Supplementary note: mutations in a minibinder designed against an AraC-type arabinose-binding/dimerisation domain-containing protein

The target is an AraC-type arabinose-binding/dimerisation domain-containing protein from Actinomycetes, possibly shown here as a single domain.

Target sequence: MSNENLEEFAPEDPRAGHVDQGDDAGQTDGAATYVASTFDQSASRGGRPGATAVVDNETTKVVAFEFAAGDELKEHAARHPVLIQVLRGRVDFTLPDRTVELVPGSLLHLTPMLRHAVRATEPTTLTVTMLLPR

Starting binder sequence: MTFEERLEIMIDLAAELVDKVREKDKDAENMEDYFEIAFLTNEYKRKFNKVMEGMSDEEVEEIYALVGEAYENGELEEKIKKRR

Predicted starting complex, target first:
């Protein structure tokens, strides 16, 4: 494992404005999860993007991906509905019947089990929000 | 718990994480594969935070530096082999 992988498995520097406890605190009164930035939470692995969980609770999971140009995620289907947004950059997002381009401001919703693949055409930060049943 | 006791637990947890991530990463290629790795890593971040609960920022930094040294010098690899 390279030195970059060592940094990835270590928790974030606590001085970087990260969430200080689990999302279930005060479960009857609601809670907020604050993420100061979704950018640069990981780095490309050369051909594959980096990925970091930035929200992770019982109802919602958000992963921030960092792609270099040409990085891809191969075809698969997720078991949960997802919302996909590009925050900077550009990807080609391949669906069973077409390929759509996602840029900042684009939004894509996938139902469970719809097959999809992703390829970045330039350096890209992309978030995937997974909605989980309770 | 002493600093040394916490460090030993952290090294064991880091070895567990590296072992599990390596196994999942072997065939990782799609979005869900990377989700699983990201969430596994996040699970261990919570475990790390629990072990270091109550420590000063300086102590936390020192533990991470020592865990990093254990990775660089092969100590984590030896612990992974012993777990198998």
């Amino acid at each position: 494992m390279s030195n970059e992988n060592l940094e990835e498995f270590a928790p974030e520097d606590p001085r970087a404005g990260h969430v200080d406890q689990g999302d279930d605190a005060g479960q009857t009164d609601g809670a907020a999860t604050y993420v100061a930035s979704t950018f640069d939470q990981s780095a490309s692995r050369g051909g594959r993007p980096g990925a970091t969980a930035v929200v992770d609770n019982e109802t919602t999971k958000v992963v921030a991906f960092e792609f270099a140009a040409g990085d891809e995620l191969k075809e698969h289907a997720a078991r949960h509905p997802v919302l996909i947004q590009v925050l900077r950059g550009r990807v080609d997002f391949t669906l069973p019947d077409r390929t759509v381009e996602l840029v900042p401001g684009s939004l894509l919703h996938l139902t469970p089990m719809l097959r999809h693949a992703v390829r970045a055409t330039e350096p890209t930060t992309l978030t995937v929000t997974m909605l989980l049943p309770r | 718990m002493t600093f040394e006791e916490r460090l030993e637990i952290m090294i064991d947890l880091a070895a567990e994480l590296v072992d599990k991530v390596r196994e999942k990463d072997k065939d990782a290629e799609n979005m869900e594969d990377y989700f699983e790795i990201a969430f596994l890593t996040n699970e261990y971040k919570r475990k790390f935070n629990k072990v270091m609960e109550g420590m000063s920022d300086e102590e936390v930094e020192e533990i991470y530096a020592l865990v990093g040294e254990a990775y660089e010098n092969g100590e984590l690899e030896e612990k992974i082999k012993k777990r198998r």

All structures and binding outcomes described here are computed predictions; none has been measured.

The first candidate carries Met31→Ile + Ala38→Asp and scores far below the starting design, which remains the running best. Both positions lie on binder helix 2. Met31 packs against the target's Phe65, Leu73, Phe93, His116 and Val128, while Ala38 sits against Thr52 and Ala53. The model finds no reliable placement for the variant, so its new contacts cannot be read. Asp38 probably hurts by bringing a charge to a spot held by a small apolar side chain, but the share due to Ile31 is unknown.

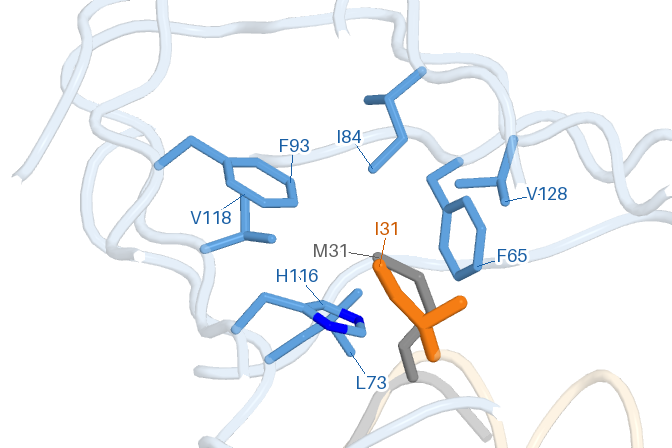
Close-up of Met31→Ile, with the old side chain in gray, the new one in orange and target residues including Phe65, Leu73, Phe93, His116 and Val128 in blue. These views use one predicted model apiece and draw its polar contacts as dashes; the discussion ignores those that don't recur across predictions.

The next candidate, Phe39→His + Glu61→Lys, also scores far below the running best and is dropped. Phe39, on helix 2, covers the target's Ala53, Asp56, Lys61 and Val63. Glu61, on helix 3, forms a salt bridge with the target's Arg15. No dependable pose emerges for the pair. Lys61 on the binder would replace an attraction to Arg15 with a like charge, a likely cost, though His39 changes at the same time and may matter as much.

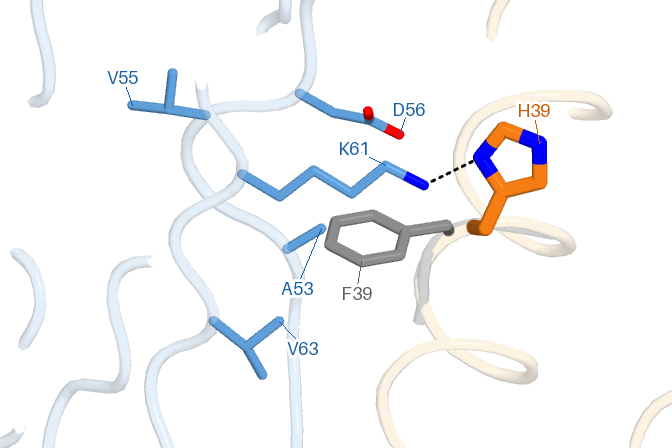
Close-up of Phe39→His, with the target's Ala53, Val55, Asp56, Lys61 and Val63.

Phe35→Met + Lys45→Tyr scores above the running best and is carried forward. Both residues are on helix 2. Met35 keeps all the contacts of Phe35, with the target's Val63, Phe65, Val128 and Met130. Lys45 has only a slight contact with Glu12, whereas Tyr45 packs on Pro11 and His18. Nearby, Met31 gains Ile84 and Phe39 exchanges Asp56 for Met130, while Asn30 loses its hydrogen bond to His76. The added apolar and aromatic surface of Tyr45 may help, but the two mutations are not separated.

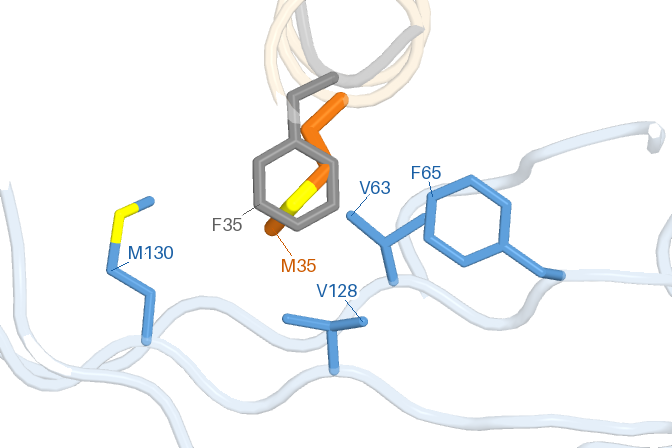
Close-up of Phe35→Met, with the target's Val63, Phe65, Val128 and Met130.

With Leu17→Phe + Ala38→Tyr + Arg46→Leu, the score falls far below the running best, which stays unchanged. Leu17, on helix 1, touches the target's Phe9 only lightly. On helix 2, Ala38 packs on Ala51, Thr52 and Val63, and Arg46 forms salt bridges with Asp20 and Asp56. The variant has no trustworthy pose. Leu46 cannot form those salt bridges, which is a plausible loss, yet the much larger side chain at position 38 could be equally damaging.

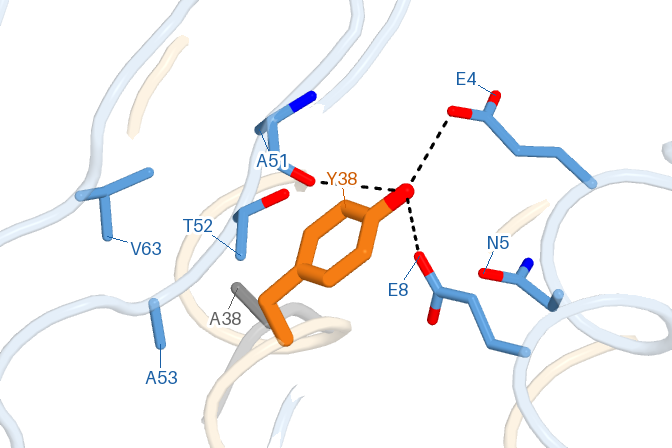
Close-up of Ala38→Tyr, with target residues including Ala51, Thr52, Ala53 and Val63.

Met31→Phe + Glu32→Phe + Tyr45→Asp scores below the running best and is not kept. All three positions are on helix 2, and here the binder shifts on the target. Phe31 reaches more apolar residues than Met31 did, adding Phe67, Val118 and Leu126 but losing Ile84. Phe32 still packs on His76 without the hydrogen bond that Glu32 made to it, although Asn30 regains one there. Asp45 gives up Pro11 and His18 for a faint contact with Glu12. Two acids side by side are unlikely to help, but no single mutation can be blamed.

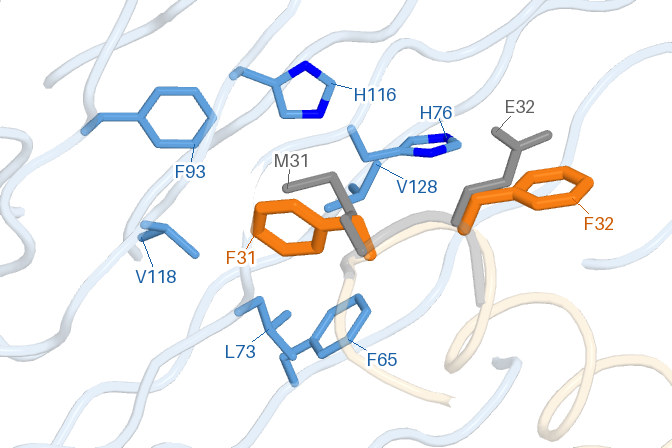
Close-up of Met31→Phe and Glu32→Phe, with target residues including Phe65, Leu73, His76, Phe93 and His116.

Met35→Arg + Asp57→His scores far below the running best, so neither mutation is retained. Met35 is held among the target's Val63, Phe65, Val128 and Met130, and Asp57, on helix 3, forms a salt bridge with Arg15. The variant's pose is too uncertain to read. A charged Arg is probably a poor replacement in such apolar company, while His57 would also weaken the pairing with Arg15; the candidate does not tell the two apart.

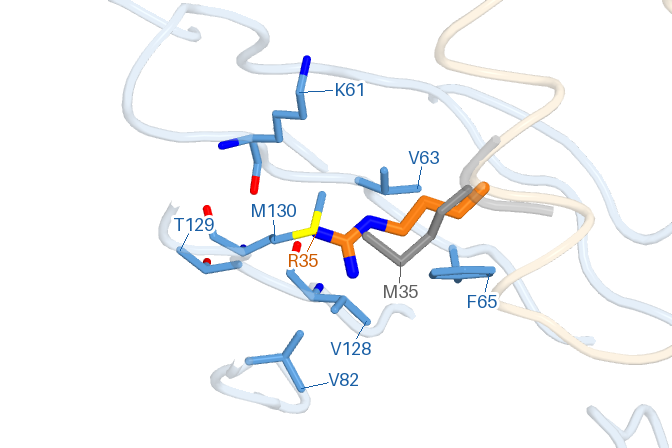
Close-up of Met35→Arg laid onto the earlier design's pose, with target residues including Val63, Phe65, Val128 and Met130.

Glu32→Tyr + Phe39→Met + Glu61→Tyr scores below the running best, which again stands. Tyr32 packs on the target's His76, Ala77, Ala78, His116 and Met130 and hydrogen-bonds to His116, where Glu32 had packed on and hydrogen-bonded to His76 alone. Met39 keeps only Lys61, losing Ala53, Val63 and Met130. Position 61, without a steady target contact beforehand, now packs on Pro14, and Asn30 regains its hydrogen bond to His76. The thinner apolar contact at position 39 may outweigh these gains, though that remains an inference.

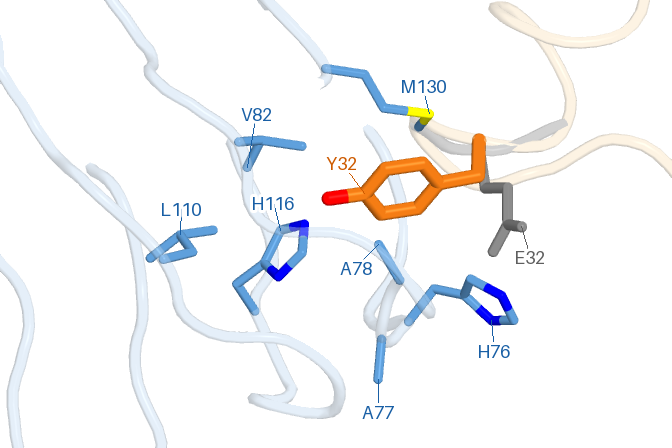
Close-up of Glu32→Tyr, with target residues including His76, Ala77, Ala78, His116 and Met130.

Phe39→Arg + Glu61→Ala scores far below the running best and goes no further. Phe39 packs on the target's Ala53, Lys61, Val63 and Met130, whereas Glu61 has no lasting contact in this design. The model does not settle on a pose for the variant. Arg39 would bring a positive charge to a site that includes the target's Lys61, a likely source of repulsion. Ala61 looks less suspect but is not tested alone.

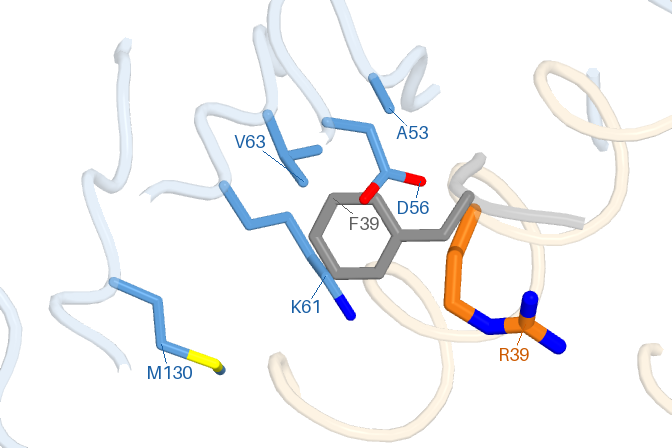
Close-up of Phe39→Arg, with the target's Ala53, Asp56, Lys61, Val63 and Met130.

Glu29→Asp + Arg46→Lys + Tyr71→Asp scores above the running best and becomes the design to build on. Asp29, in the loop before helix 2, preserves the backbone-to-backbone hydrogen bond with the target's Lys74 and the packing on that residue. Arg46 had salt bridges with Asp20 and Asp56; the side chain of Lys46 instead hydrogen-bonds to the backbone of Asp56. On helix 3, Tyr71 had no stable contact and Asp71 only grazes Glu7. Elsewhere, Glu32 gains Ala77, Ala78 and a hydrogen bond to His116, while Asp57 loses its salt bridge with Arg15 and Tyr64 loses Pro14. These mixed changes do not clearly explain the improvement.

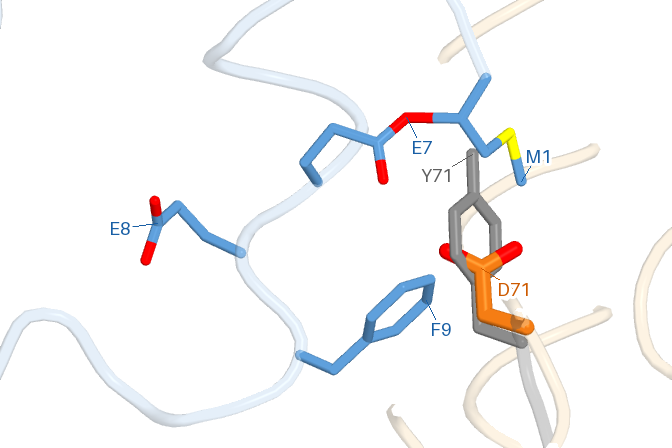
Close-up of Tyr71→Asp, with the target's Met1, Glu7, Glu8 and Phe9.

Met31→Thr + Met35→Lys scores far below the running best and is left behind. Met31 now packs on the target's Phe65, Leu73, Ile84, His116 and Val128, next to Met35 on Val63, Phe65, Val128 and Met130. The mutated pair yields no credible pose. Both replacements are more polar than Met, and Lys35 adds a charge, which probably suits this mostly apolar surface badly. The individual costs remain unresolved.

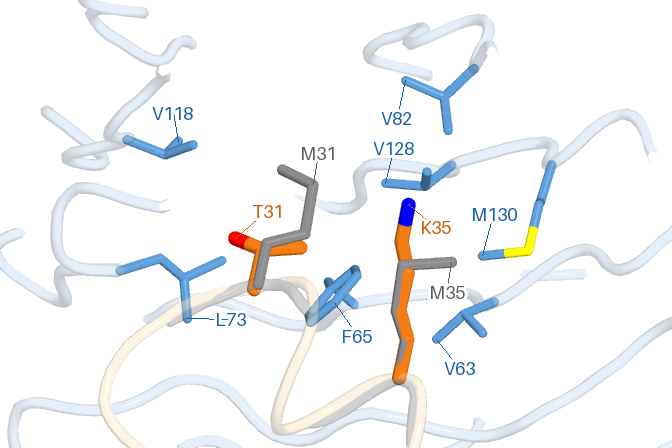
Close-up of Met31→Thr and Met35→Lys laid onto the earlier design's pose, with target residues including Val63, Phe65, Leu73, Val128 and Met130.

Met31→Trp + Tyr34→Trp scores far below the running best, and both original residues stay. Tyr34, also on helix 2, packs on the target's Arg48, Phe65 and Leu73, so it shares two neighbors with Met31. The model cannot place the double variant with confidence. Trp is larger than either side chain it replaces, and the site may lack room for that bulk, but the candidate cannot show which position is less forgiving.

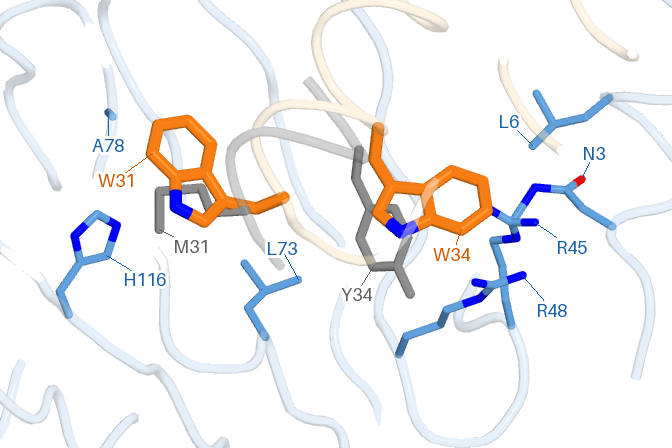
Close-up of Met31→Trp and Tyr34→Trp, with target residues including Arg45, Arg48, Leu73, Ala78 and His116.

Phe39→Leu + Glu72→Lys + Lys82→Ala scores far below the running best and is rejected. Leu39 packs on the target's Thr52 and Ala53 but loses Lys61, Val63 and Met130, and the binder's pose moves. Positions 72 and 82, on helices 3 and 4, have no steady target contacts before or after. The reduced contact at position 39 is consistent with the fall, but it hardly accounts for its size, and effects of the other two mutations cannot be excluded.

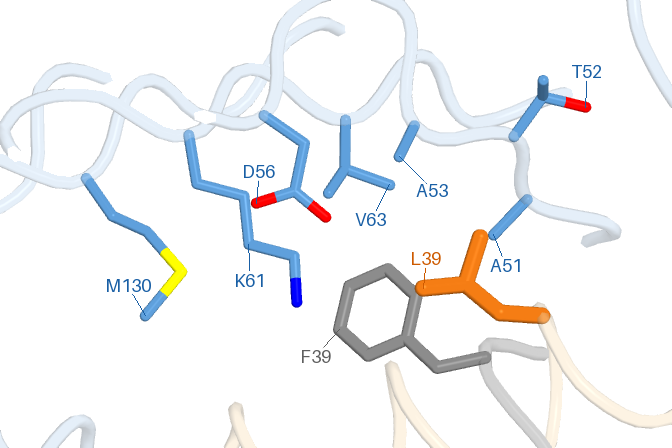
Close-up of Phe39→Leu, with target residues including Thr52, Ala53, Asp56, Lys61, Val63 and Met130.

Met31→Tyr + Asn42→Lys scores far below the running best, which is retained. Met31 has its apolar neighbors and His116, while Asn42, farther along helix 2, packs on the target's Ala53 and hydrogen-bonds to Asp56. No firm pose is available for the variant. Tyr31 may be penalized for placing a polar hydroxyl in a largely apolar site. Lys42 would carry a charge opposite to that of Asp56, so simple repulsion from that residue does not explain the result.

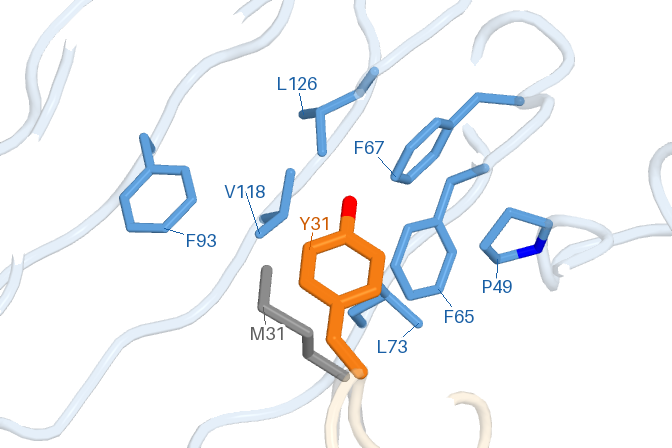
Close-up of Met31→Tyr laid onto the earlier design's pose, with target residues including Phe65, Phe67, Leu73, Phe93 and Leu126.

Ala14→Met + Met35→Leu + Phe48→Lys scores below the running best and is not adopted. On helix 1, Met14 packs on the target's Leu6 in place of Ala14's contact with Phe9. Leu35 retains all four of Met35's neighbors. Phe48, at the far end of helix 2, barely meets Phe9; Lys48 packs on Pro11, and its side chain hydrogen-bonds to the backbone of Pro14 and Ala16. As the pose shifts, Val18 gains Asn5, Val21 gains Phe9 and Arg22 hydrogen-bonds to Asn5, while Tyr64 loses Pro11. With more contacts gained than lost, the contacts do not explain the lower score.

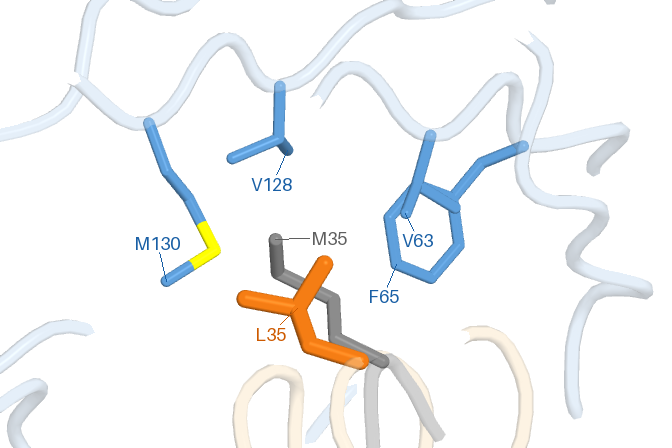
Close-up of Met35→Leu, with the target's Val63, Phe65, Val128 and Met130.

Arg22→Lys + Phe39→Arg scores far below the running best and is discarded. Position 22, on helix 1, has no steady target contact with either residue. Arg39 still packs on the target's Lys61 but loses Ala53, Val63 and Met130. It also lies close to Lys61 with the same charge, so repulsion together with lost apolar contact is the likely reason. The silence at position 22 makes Arg39 the stronger suspect without proving it.

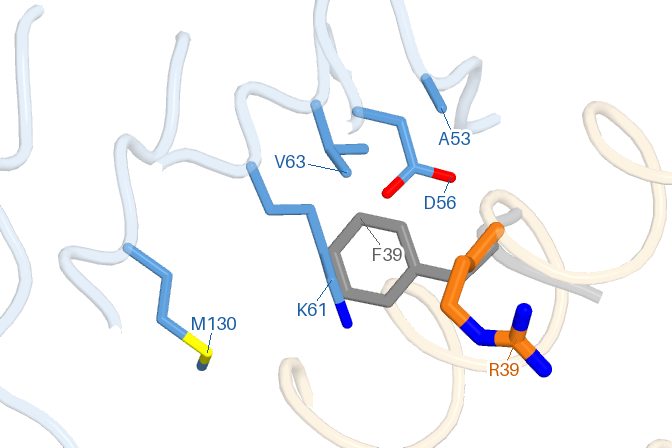
Close-up of Phe39→Arg, with the target's Ala53, Asp56, Lys61, Val63 and Met130.

Arg22→Asn + Asn30→Asp + Tyr34→Trp scores far below the running best and is not carried on. Asn30, in the loop before helix 2, packs on and hydrogen-bonds to the target's His76. Tyr34 packs on Arg48, Phe65 and Leu73, whereas Arg22 has no steady contact. The prediction gives no usable pose. The greater bulk of Trp34 is one possible cause, but the change at the His76 contact happens alongside it.

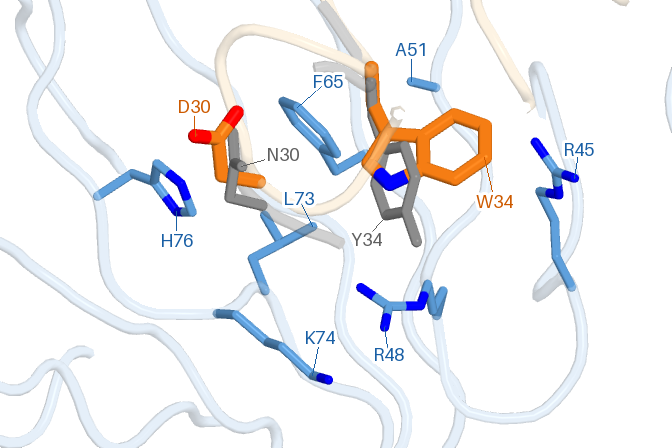
Close-up of Tyr34→Trp and Asn30→Asp, with target residues including Arg45, Arg48, Phe65, Leu73 and His76.

Phe39→Val + Asp71→Phe scores level with the running best, and the existing design is kept. Val39 holds only Lys61 of the four target residues that Phe39 contacts. Phe71 packs on Leu6 and Glu7, more than Asp71 manages. Tyr34 also gains a hydrogen bond to Arg45 and Lys46 a salt bridge with Asp56, while the binder's Glu43 comes near the like-charged Asp56. Apolar contact gained at position 71 may offset what is lost at position 39, leaving little net change.

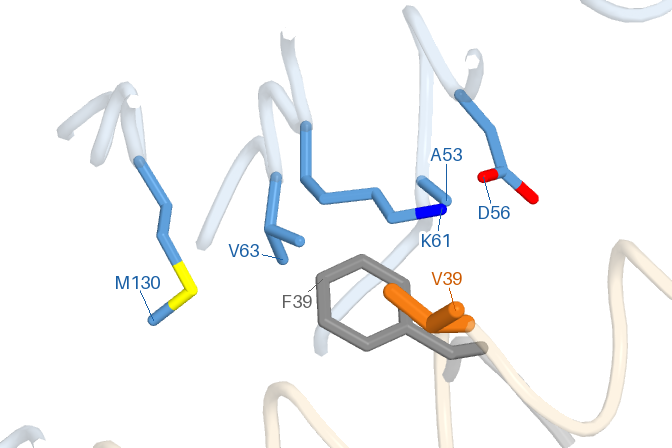
Close-up of Phe39→Val, with the target's Ala53, Asp56, Lys61, Val63 and Met130.

Phe39→Leu + Tyr45→Lys + Glu61→Arg scores above the running best and is taken forward. Leu39 packs on the target's Asp56, Lys61 and Val63, unlike the same residue in the earlier combination with Lys72 and Ala82. Tyr45 had packed on Ala10 and Pro11; Lys45, the starting residue restored, packs on Phe9. Arg61 gains Pro14. The pose shifts, bringing Val18 to Asn3 and Val21 to Asn5 and giving Arg22 a hydrogen bond to Asn3. The wider contact along helix 1 may contribute, but no one mutation can claim the gain.

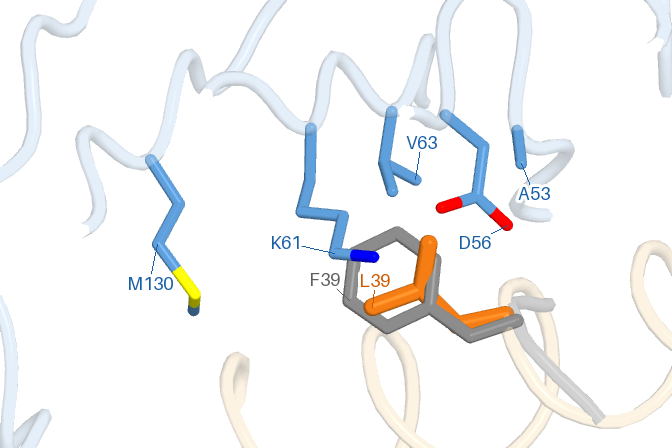
Close-up of Phe39→Leu, with the target's Ala53, Asp56, Lys61, Val63 and Met130.

Val18→Thr + Ala38→Ile + Tyr64→Asp scores far below the running best, which is unchanged. Val18 packs on the target's Asn3 and Leu6, Ala38 on Ala51, Thr52 and Val63, and Tyr64, on helix 3, on Phe9, Ala10 and Pro14. The variant lacks a convincing pose. Asp64 would swap an aromatic ring for a charge beside mainly apolar residues, a probable cost, but the bulkier Ile38 and more polar Thr18 are confounded with it.

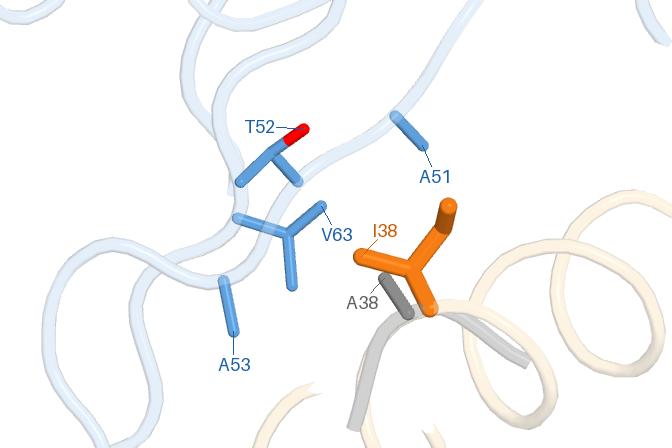
Close-up of Ala38→Ile laid onto the earlier design's pose, with the target's Ala51, Thr52, Ala53 and Val63.

The overall best is therefore the design with Leu39, Lys45 and Arg61, which also retains Asp29, Met35, Lys46 and Asp71 from earlier steps. It scores far above the starting design, and its predicted interface is confident.

Final binder sequence: MTFEERLEIMIDLAAELVDKVREKDKDADNMEDYMEIALLTNEYKKKFNKVMEGMSDEEVREIYALVGEADENGELEEKIKKRR

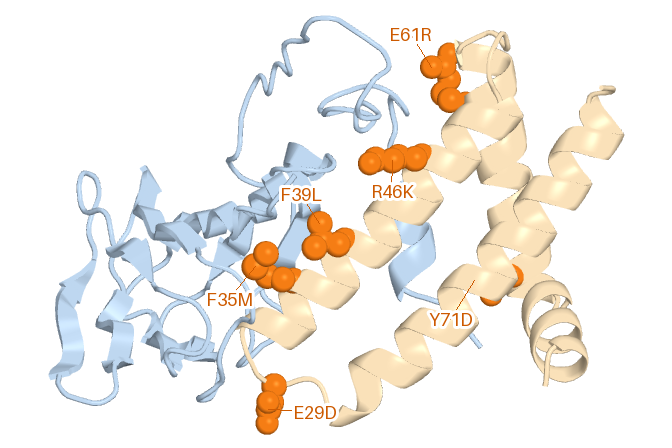
The whole final complex, with the target in pale blue, the binder in pale orange and side chains that differ from the start as orange spheres.

Taken together, the predictions favor a binder whose helix 2 presents a mostly apolar face to this target. Position 31 favors Met against Phe65, Leu73, Ile84, His116 and Val128; Phe scores below it, and Ile, Thr, Trp and Tyr far below, always alongside other mutations. Position 35 wants an uncharged, apolar side chain: Phe, Met and Leu make the same contacts, while Arg and Lys appear only in candidates that fall far behind. Position 38 favors small Ala, since Asp, Tyr and Ile all accompany large losses. Tyr34 is best left in place of Trp.

Position 39 depends more on context. Leu occurs in both a large loss and a gain, Val breaks even, and His and Arg fare badly; a positive charge near the target's Lys61 is best avoided. Around that apolar face, polar partners look useful: Asn30 and Glu32 at His76, Asn42 and Lys46 at Asp56, Asp25 at Arg45, and Asp57 at Arg15. Asp29 holds Lys74 through its backbone.

At the target's N-terminal stretch, Val18, Val21 and Tyr64 supply packing, while Arg22 and Asp71 hydrogen-bond to Asn3. Position 45 accepts Tyr or Lys, but Asp there accompanies a loss. Because every candidate combines mutations, these preferences are predictions to test one change at a time, not settled rules.